User: The target is PTS sugar transporter subunit IIA from an unclassified Gemella.

Target sequence: MIVDILKVNKTENIEGVYREVADYLHTNKILADKCVFFEELKHREELGSIKIYDDVYLPHILSENILKNIILRVDGYREKVLFILIGNADEEVRSKIFRIITKLLDRNFIEELFRYSKQEFEEKIKII

Starting nanobody, numbered sequentially: QVKLQESGGGLVQPGGSLRLSCASSVPIFSTYTFGWYRQAPGKQRELVAGISPDGSTNYADSVKGRFTISRDDAKNTVFLQMNSLTTEDTAVYYCNAWTFPNFDISFYWGQGTQVTVSS

Here is the predicted structure of the unmutated complex.
């Protein structure tokens, strides 16, 4: 599972964040098709809110369009955004995601997670 | 939609015990992870205890050994047994349910129940 951080630039809304993330993931061969990605995010949002808190977004997708499993923290946006993108969800991956989400429901954990360096962020996610 | 209702809060002396209950409006407990969270005045909401569909539990370090989360799927109810309470446990306690079917993470919160630990 890849654990990474993307700093976005001059992004005024969540759709702009999605575009920068899609470009980044596609360039790095993590995402097969950007248009499908936007459709999948839209579909998920139609099923219900992706916000854990008013200022914390958790966009998440399980799809063959995701070529490599990734957890991506977004820096540089006014709200906290954490992507969970899964292409292959075996039992170990599902168990890991359950533990991560349980921790994300603790606001103090979220605050710490968004202050970590990339290395600290990777290490923290790895040990969950 | 899942509706969660907490009960069992109240005023208790330090060293005392309380048992919180969280009732669900729908019988889909077998797929849900439940958690108890708390929020003291002026502080952020924090995890207290969680229980997954397979019965696995996890606890905040501050409550380990004192609190026990459990579930009764037949009654659509989750419990938090709180022992050896201290004034630092004073907070509004919230029940949360979330599920992961088809990787669609849904979050549901109760209205909260007040726990006050005071001599």
């Amino acid at each position: 599972m890849i654990v990474d951080i993307l700093k976005v630039n001059k992004t005024e809304n969540i759709e702009g964040v999605y575009r920068e993330v899609a470009d980044y993931l596609h360039t790095n061969k993590i995402l097969a098709d950007k248009c499908v990605f936007f459709e999948e995010l839209k579909h998920r949002e139609e099923l219900g809110s992706i916000k854990i808190y008013d200022d914390v977004y958790l966009p998440h997708i399980l799809s063959e369009n995701i070529l490599k499993n990734i957890i991506l923290r977004v820096d540089g946006y006014r709200e906290k955004v954490l992507f969970i993108l899964i292409g292959n969800a075996d039992e170990e991956v599902r168990s890991k995601i359950f533990r991560i989400i349980t921790k994300l429901l603790d606001r103090n954990f979220i605050e710490e997670l968004f202050r970590y360096s990339k290395q600290e962020f990777e290490e923290k996610i790895k040990i969950i | 939609q899942v509706k969660l209702q907490e009960s069992g809060g109240g005023l208790v002396q330090p060293g005392g015990s309380l048992r919180l209950s969280c009732a669900s409006s729908v019988p889909i407990f077998s797929t849900y992870t439940f958690g108890w969270y708390r929020q003291a005045p002026g502080k952020q909401r924090e995890l207290v205890a969680g229980i997954s569909p397979d019965g696995s539990t996890n606890y905040a370090d501050s409550v380990k050994g004192r609190f026990t989360i459990s579930r009764d799927d037949a009654k659509n109810t989750v419990f938090l047994q709180m022992n050896s309470l201290t004034t630092e446990d004073t907070a509004v306690y919230y029940c949360n349910a979330w599920t992961f079917p088809n990787f669609d993470i849904s979050f549901y919160w109760g209205q909260g129940t007040q726990v006050t630990v005071s001599s």

Advisor: All structures and binding outcomes here come from computational prediction, not measurement.

User: The first step is F100→T in the binder's CDR3. The starting design has no reliable pose, so its contacts are unknown. Is the predicted effect on affinity positive, negative or null?

Advisor: Null. The smaller, polar threonine leaves the placement unresolved, and the start remains the running best.

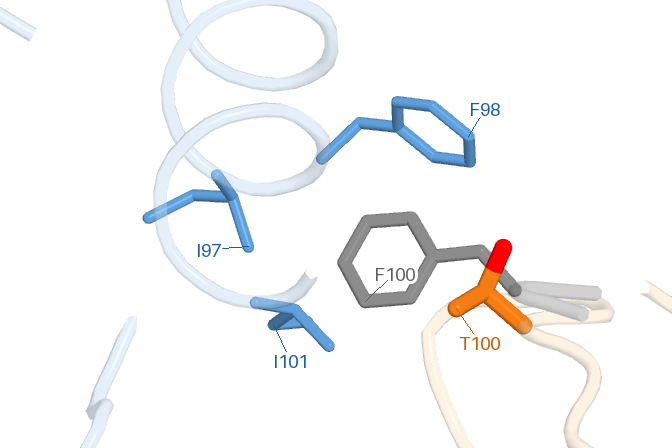
F100→T near target I97, F98 and I101, with the old side chain gray, the new one orange and target residues blue. These views use one predicted model apiece and draw its polar contacts as dashes; the text counts only contacts that most of the models share.

User: Binder N96, also in CDR3, has no known partner either. Is my colleague right that N96→Q should bind more poorly?

Advisor: No, predicted binding is comparable. The longer amide only grazes target L105, apparently too little to matter, and is not kept.

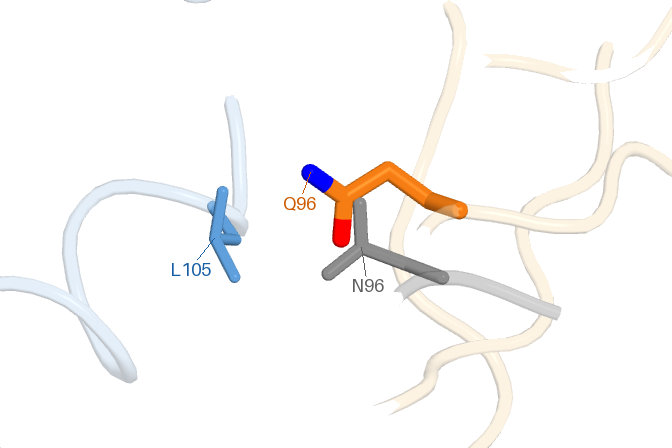
N96→Q beside target L105.

User: Compare N96→D, at that same position, with the running best. Which should bind more tightly?

Advisor: The running best is predicted to. The variant has no dependable pose. Since glutamine is tolerated, the negative charge may be responsible.

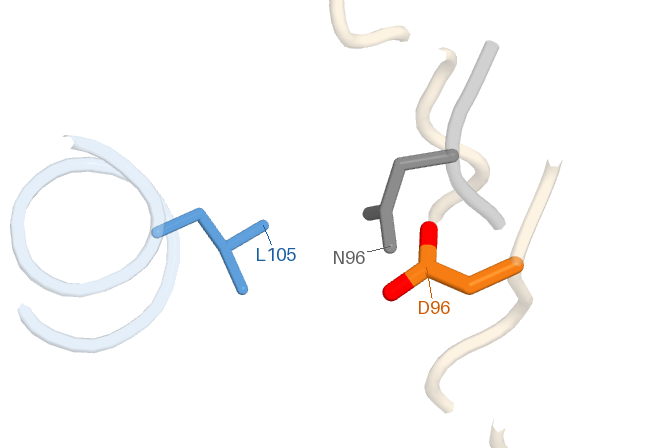
N96→D with target L105.

User: What is the predicted effect of W98→Y, another CDR3 residue without established contacts?

Advisor: Negative. The pose stays uncertain, so contacts cannot explain it, though tyrosine offers less nonpolar surface. Tryptophan stays.

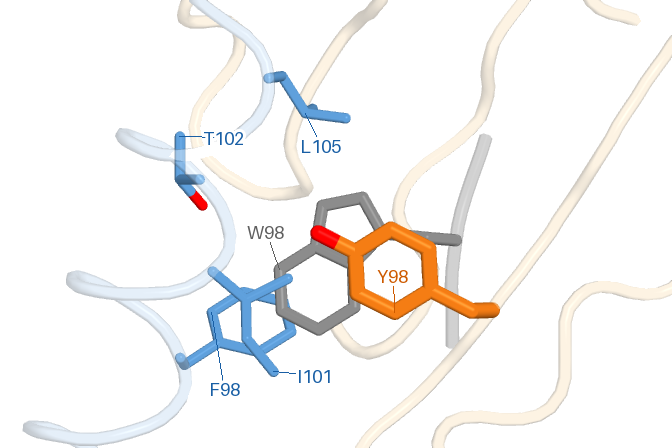
W98→Y with target F98, I101, T102 and L105.

User: CDR3's D104 likewise has no defined partner. Would D104→A weaken binding, as my colleague suspects?

Advisor: No, predicted binding is far stronger, and this becomes the running best. A defined pose emerges, with the alanine against target L47. Removing a carboxylate that is costly to bury plausibly lets the loop settle onto nonpolar surface.

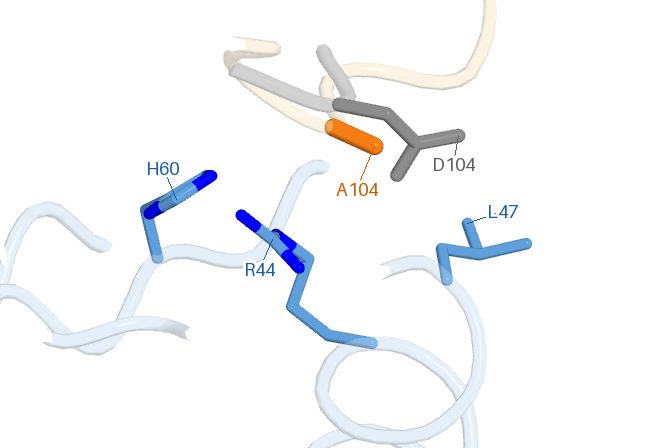
D104→A among target R44, L47 and H60.

User: Next come F103→Q and I105→E together in CDR3. Binder F103 rests on target H60, I61, L62, I84 and I86. Binder I105 contacts target H60 and I101, with backbone hydrogen bonds to R44 and H60. Does the variant or the running best bind more tightly?

Advisor: The running best, by prediction. The variant adopts a different pose, its glutamine just brushing target L47 and its glutamate finding no lasting partner. Polar side chains probably suit this largely hydrophobic patch poorly, but their separate effects are unknown.

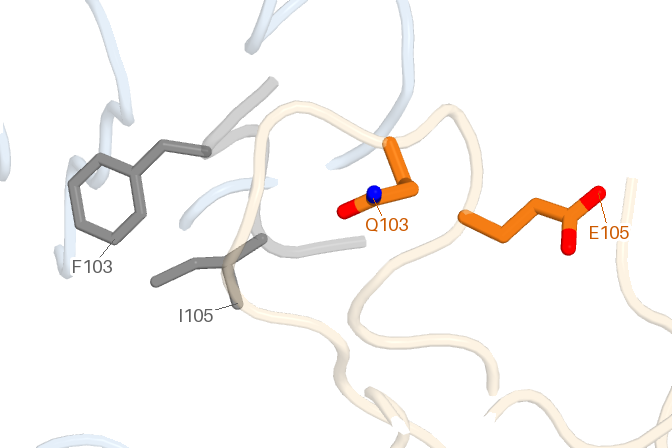
F103→Q and I105→E, with the old binder laid onto the new pose and no target residue close enough to draw.

User: Binder F100 now lies against target R94, I97 and F98. Is F100→M positive, negative or null?

Advisor: Null in the prediction, so it is not adopted here. Methionine retains only I97. Elsewhere, binder Q44 gains target N108, while binder A104 slips off target L47. A flexible nonpolar chain seems an adequate substitute for the ring.

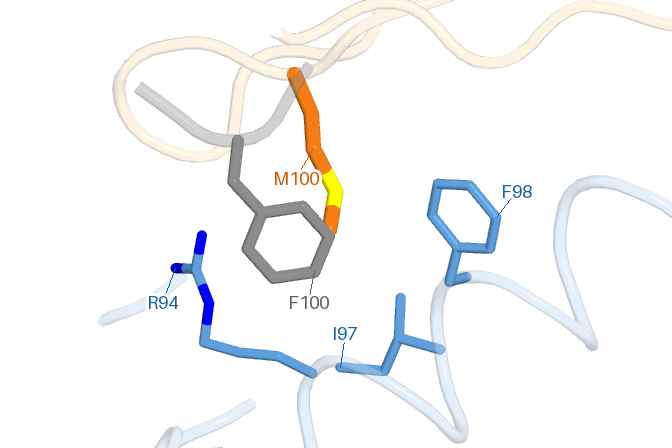
F100→M beside target R94, I97 and F98.

User: In CDR3, F107 sits on target I101 and L105. My colleague expects F107→Q to bind more poorly. Do you agree?

Advisor: Yes, predicted binding is much weaker, and no reliable pose remains. An amide is probably a poor cover for those two aliphatic side chains.

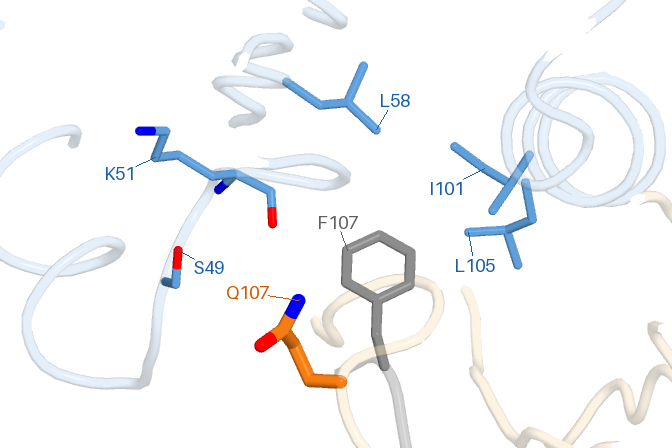
F107→Q laid onto the earlier design's pose, with target S49, K51, L58, I101 and L105.

User: CDR1's T31 only skims target F98. Which is favored, T31→I or the running best?

Advisor: The running best, by a wide predicted margin. Isoleucine skims F98 just as threonine does, so the contacts do not explain the loss.

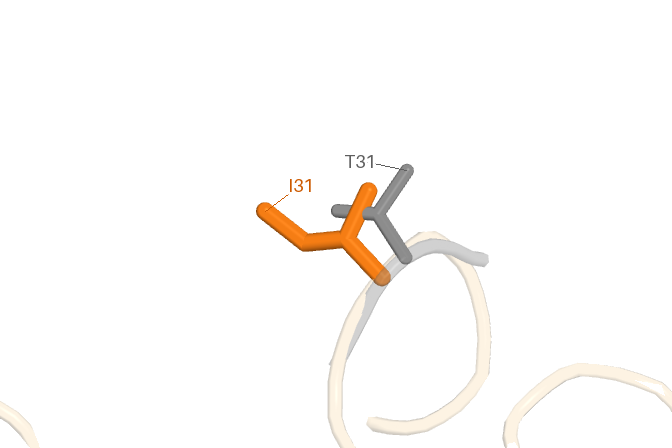
T31→I, with no target residue close enough to draw.

User: Take F103→D with A104→L. Binder F103 covers the target patch from H60 to L62, plus I84 and I86, and binder A104 touches target L47. What is the predicted effect?

Advisor: Strongly negative, and the pose becomes uncertain. A charge on that hydrophobic patch is probably costly, and leucine may crowd the loop, but this step cannot separate the two.

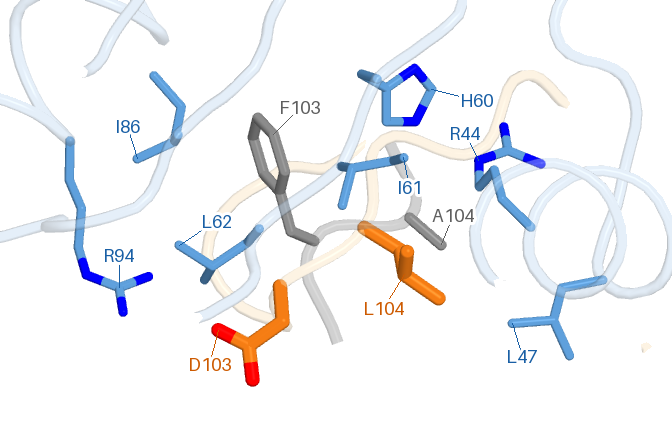
F103→D and A104→L with target R44, L47, H60, I61, L62, I86 and R94.

User: Returning to binder F107, which rests on target I101 and L105, is my colleague right that F107→A would bind worse?

Advisor: Yes, far worse in the model. Alanine holds no steady contact and the pose shifts. Binder Y37 loses its hydrogen bond to the target T102 backbone, and binder Q44 and R45 let go of target R107. New contacts from binder D54, N58 and F100 to target S95, T102 and H60, respectively, do not compensate. Taken with the glutamine result, this suggests the position needs hydrophobic bulk.

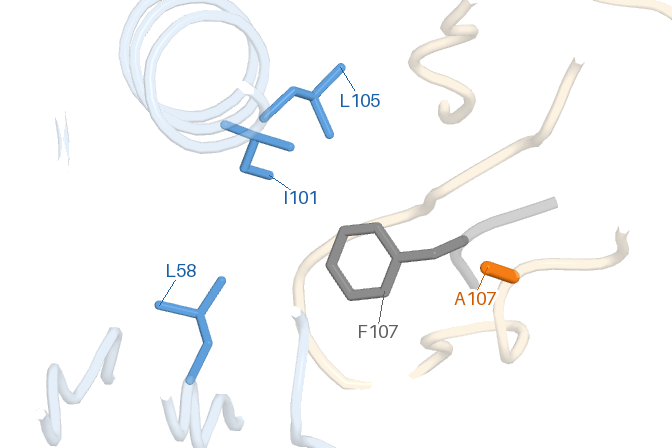
F107→A with target L58, I101 and L105.

User: Compare F100→Y with the running best, whose phenylalanine meets target R94, I97 and F98. Which binds more tightly?

Advisor: The prediction favors the running best. Tyrosine keeps I97 and F98 but loses R94. Methionine gives up R94 without penalty, so the likelier cause is a hydroxyl that fits poorly on the end of a rigid ring.

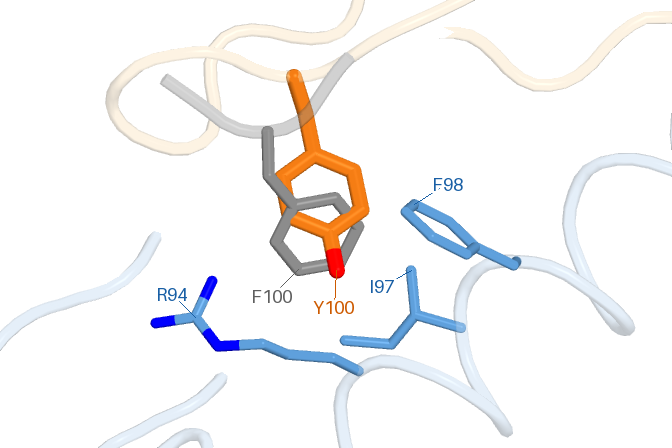
F100→Y beside target R94, I97 and F98.

User: Now S52→I in CDR2 comes with F100→M. Binder S52 has no stable contact, while F100 touches target R94, I97 and F98. Positive, negative or null?

Advisor: Strongly positive in the prediction, and both replacements enter the running best. Binder I52 nestles against target S95, F98 and R99, and M100 contacts I97 and F98. Binder D54 gains a hydrogen bond to target S95, though binder A104 leaves target L47 and binder E46 approaches the like-charged target D106. Because F100→M alone is neutral, isoleucine probably drives the gain by covering more of the target helix.

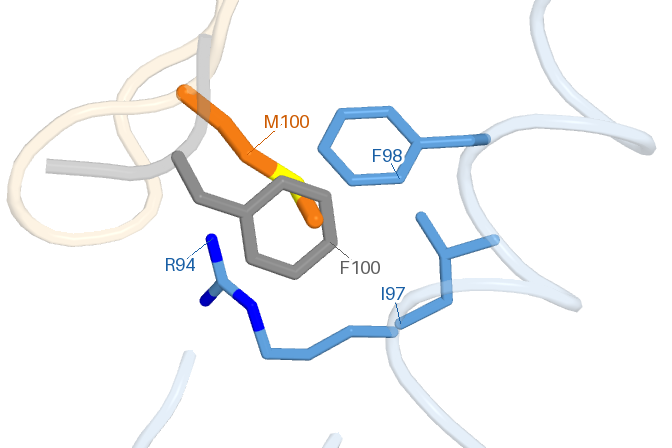
F100→M, one of this step's replacements, beside target R94, I97 and F98.

User: Binder I52 now contacts target S95, F98 and R99, and A104 lightly touches target R44, L47 and H60. Would I52→T with A104→D bind more poorly, as my colleague thinks?

Advisor: Yes, much more poorly by prediction, so neither is kept. Threonine has no lasting contact, while aspartate brushes the same residues as alanine. Binder Y37 and L47 lose their hold on target T102. Binder W98 gains target T102 and L105, binder R45 gains target Y53, and the like-charge pairing disappears, but these do not make up for it. Each replacement undoes chemistry favored earlier, so both may contribute.

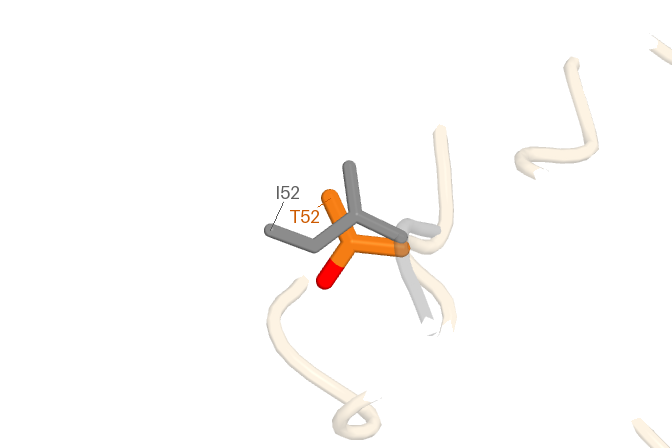
I52→T, with the old binder laid onto the new pose and no target residue close enough to draw.

User: CDR1's T33 makes glancing contact with target F98 and T102. Which binds more tightly, T33→S or the running best?

Advisor: The variant is predicted to, and it becomes the running best. Serine fits against target F98, and binder E46 no longer sits near target D106. Dropping a methyl group may allow a closer fit, and reduced repulsion may also help.

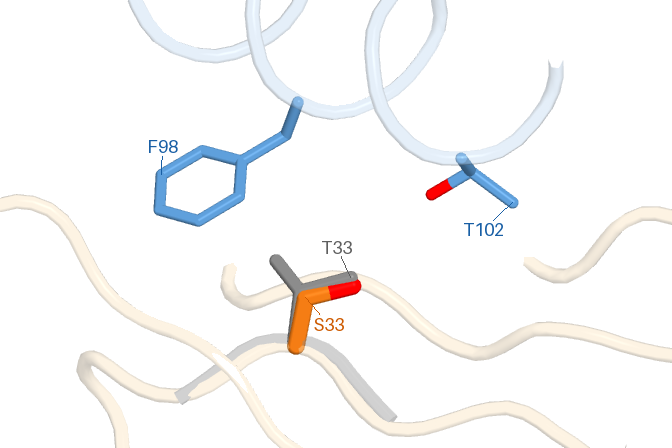
T33→S beside target F98 and T102.

User: Which design is best overall, and what does this target want?

Advisor: The best carries T33→S, S52→I, F100→M and D104→A. It has a confidently modelled interface and is predicted to bind far better than the start.

Final sequence: QVKLQESGGGLVQPGGSLRLSCASSVPIFSTYSFGWYRQAPGKQRELVAGIIPDGSTNYADSVKGRFTISRDDAKNTVFLQMNSLTTEDTAVYYCNAWTMPNFAISFYWGQGTQVTVSS

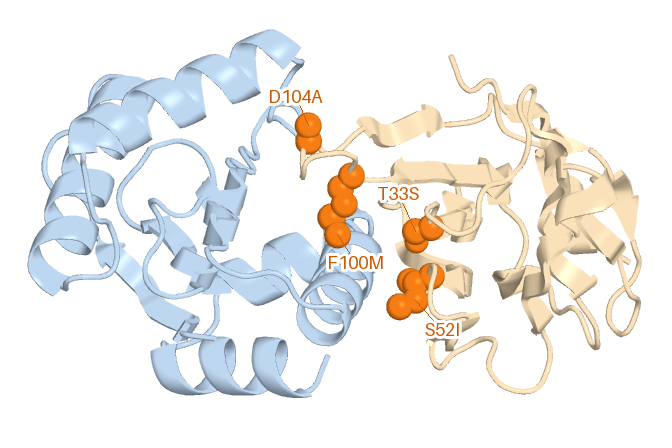
The final complex, with the target pale blue, the binder pale orange and side chains that differ from the start as orange spheres.

The predictions favor broad hydrophobic coverage. Binder F103 occupies the target strand patch of H60, I61, L62, I84 and I86, while binder I105 and F107 meet target I101, with F107 also covering L105. Target F98 is surrounded by binder S33, I52, P53, W98 and M100. Here the favored side chains are a small one at 33, a branched nonpolar one at 52, tryptophan at 98, and methionine or phenylalanine at 100. Alanine is favored at binder 104.

Hydrogen bonds complete the modelled interface: binder D54 to target S95, Y37 to T102, R45 to R107, L47 to D106, and I105 to R44 and H60, mostly involving backbone atoms.

In the binder, the predictions argue against aspartate at 96 or 104, tyrosine at 98 or 100, isoleucine at 31, and small or polar residues at 107. Polar replacements at 103 and 105 also look unfavorable, although they appear only in combinations.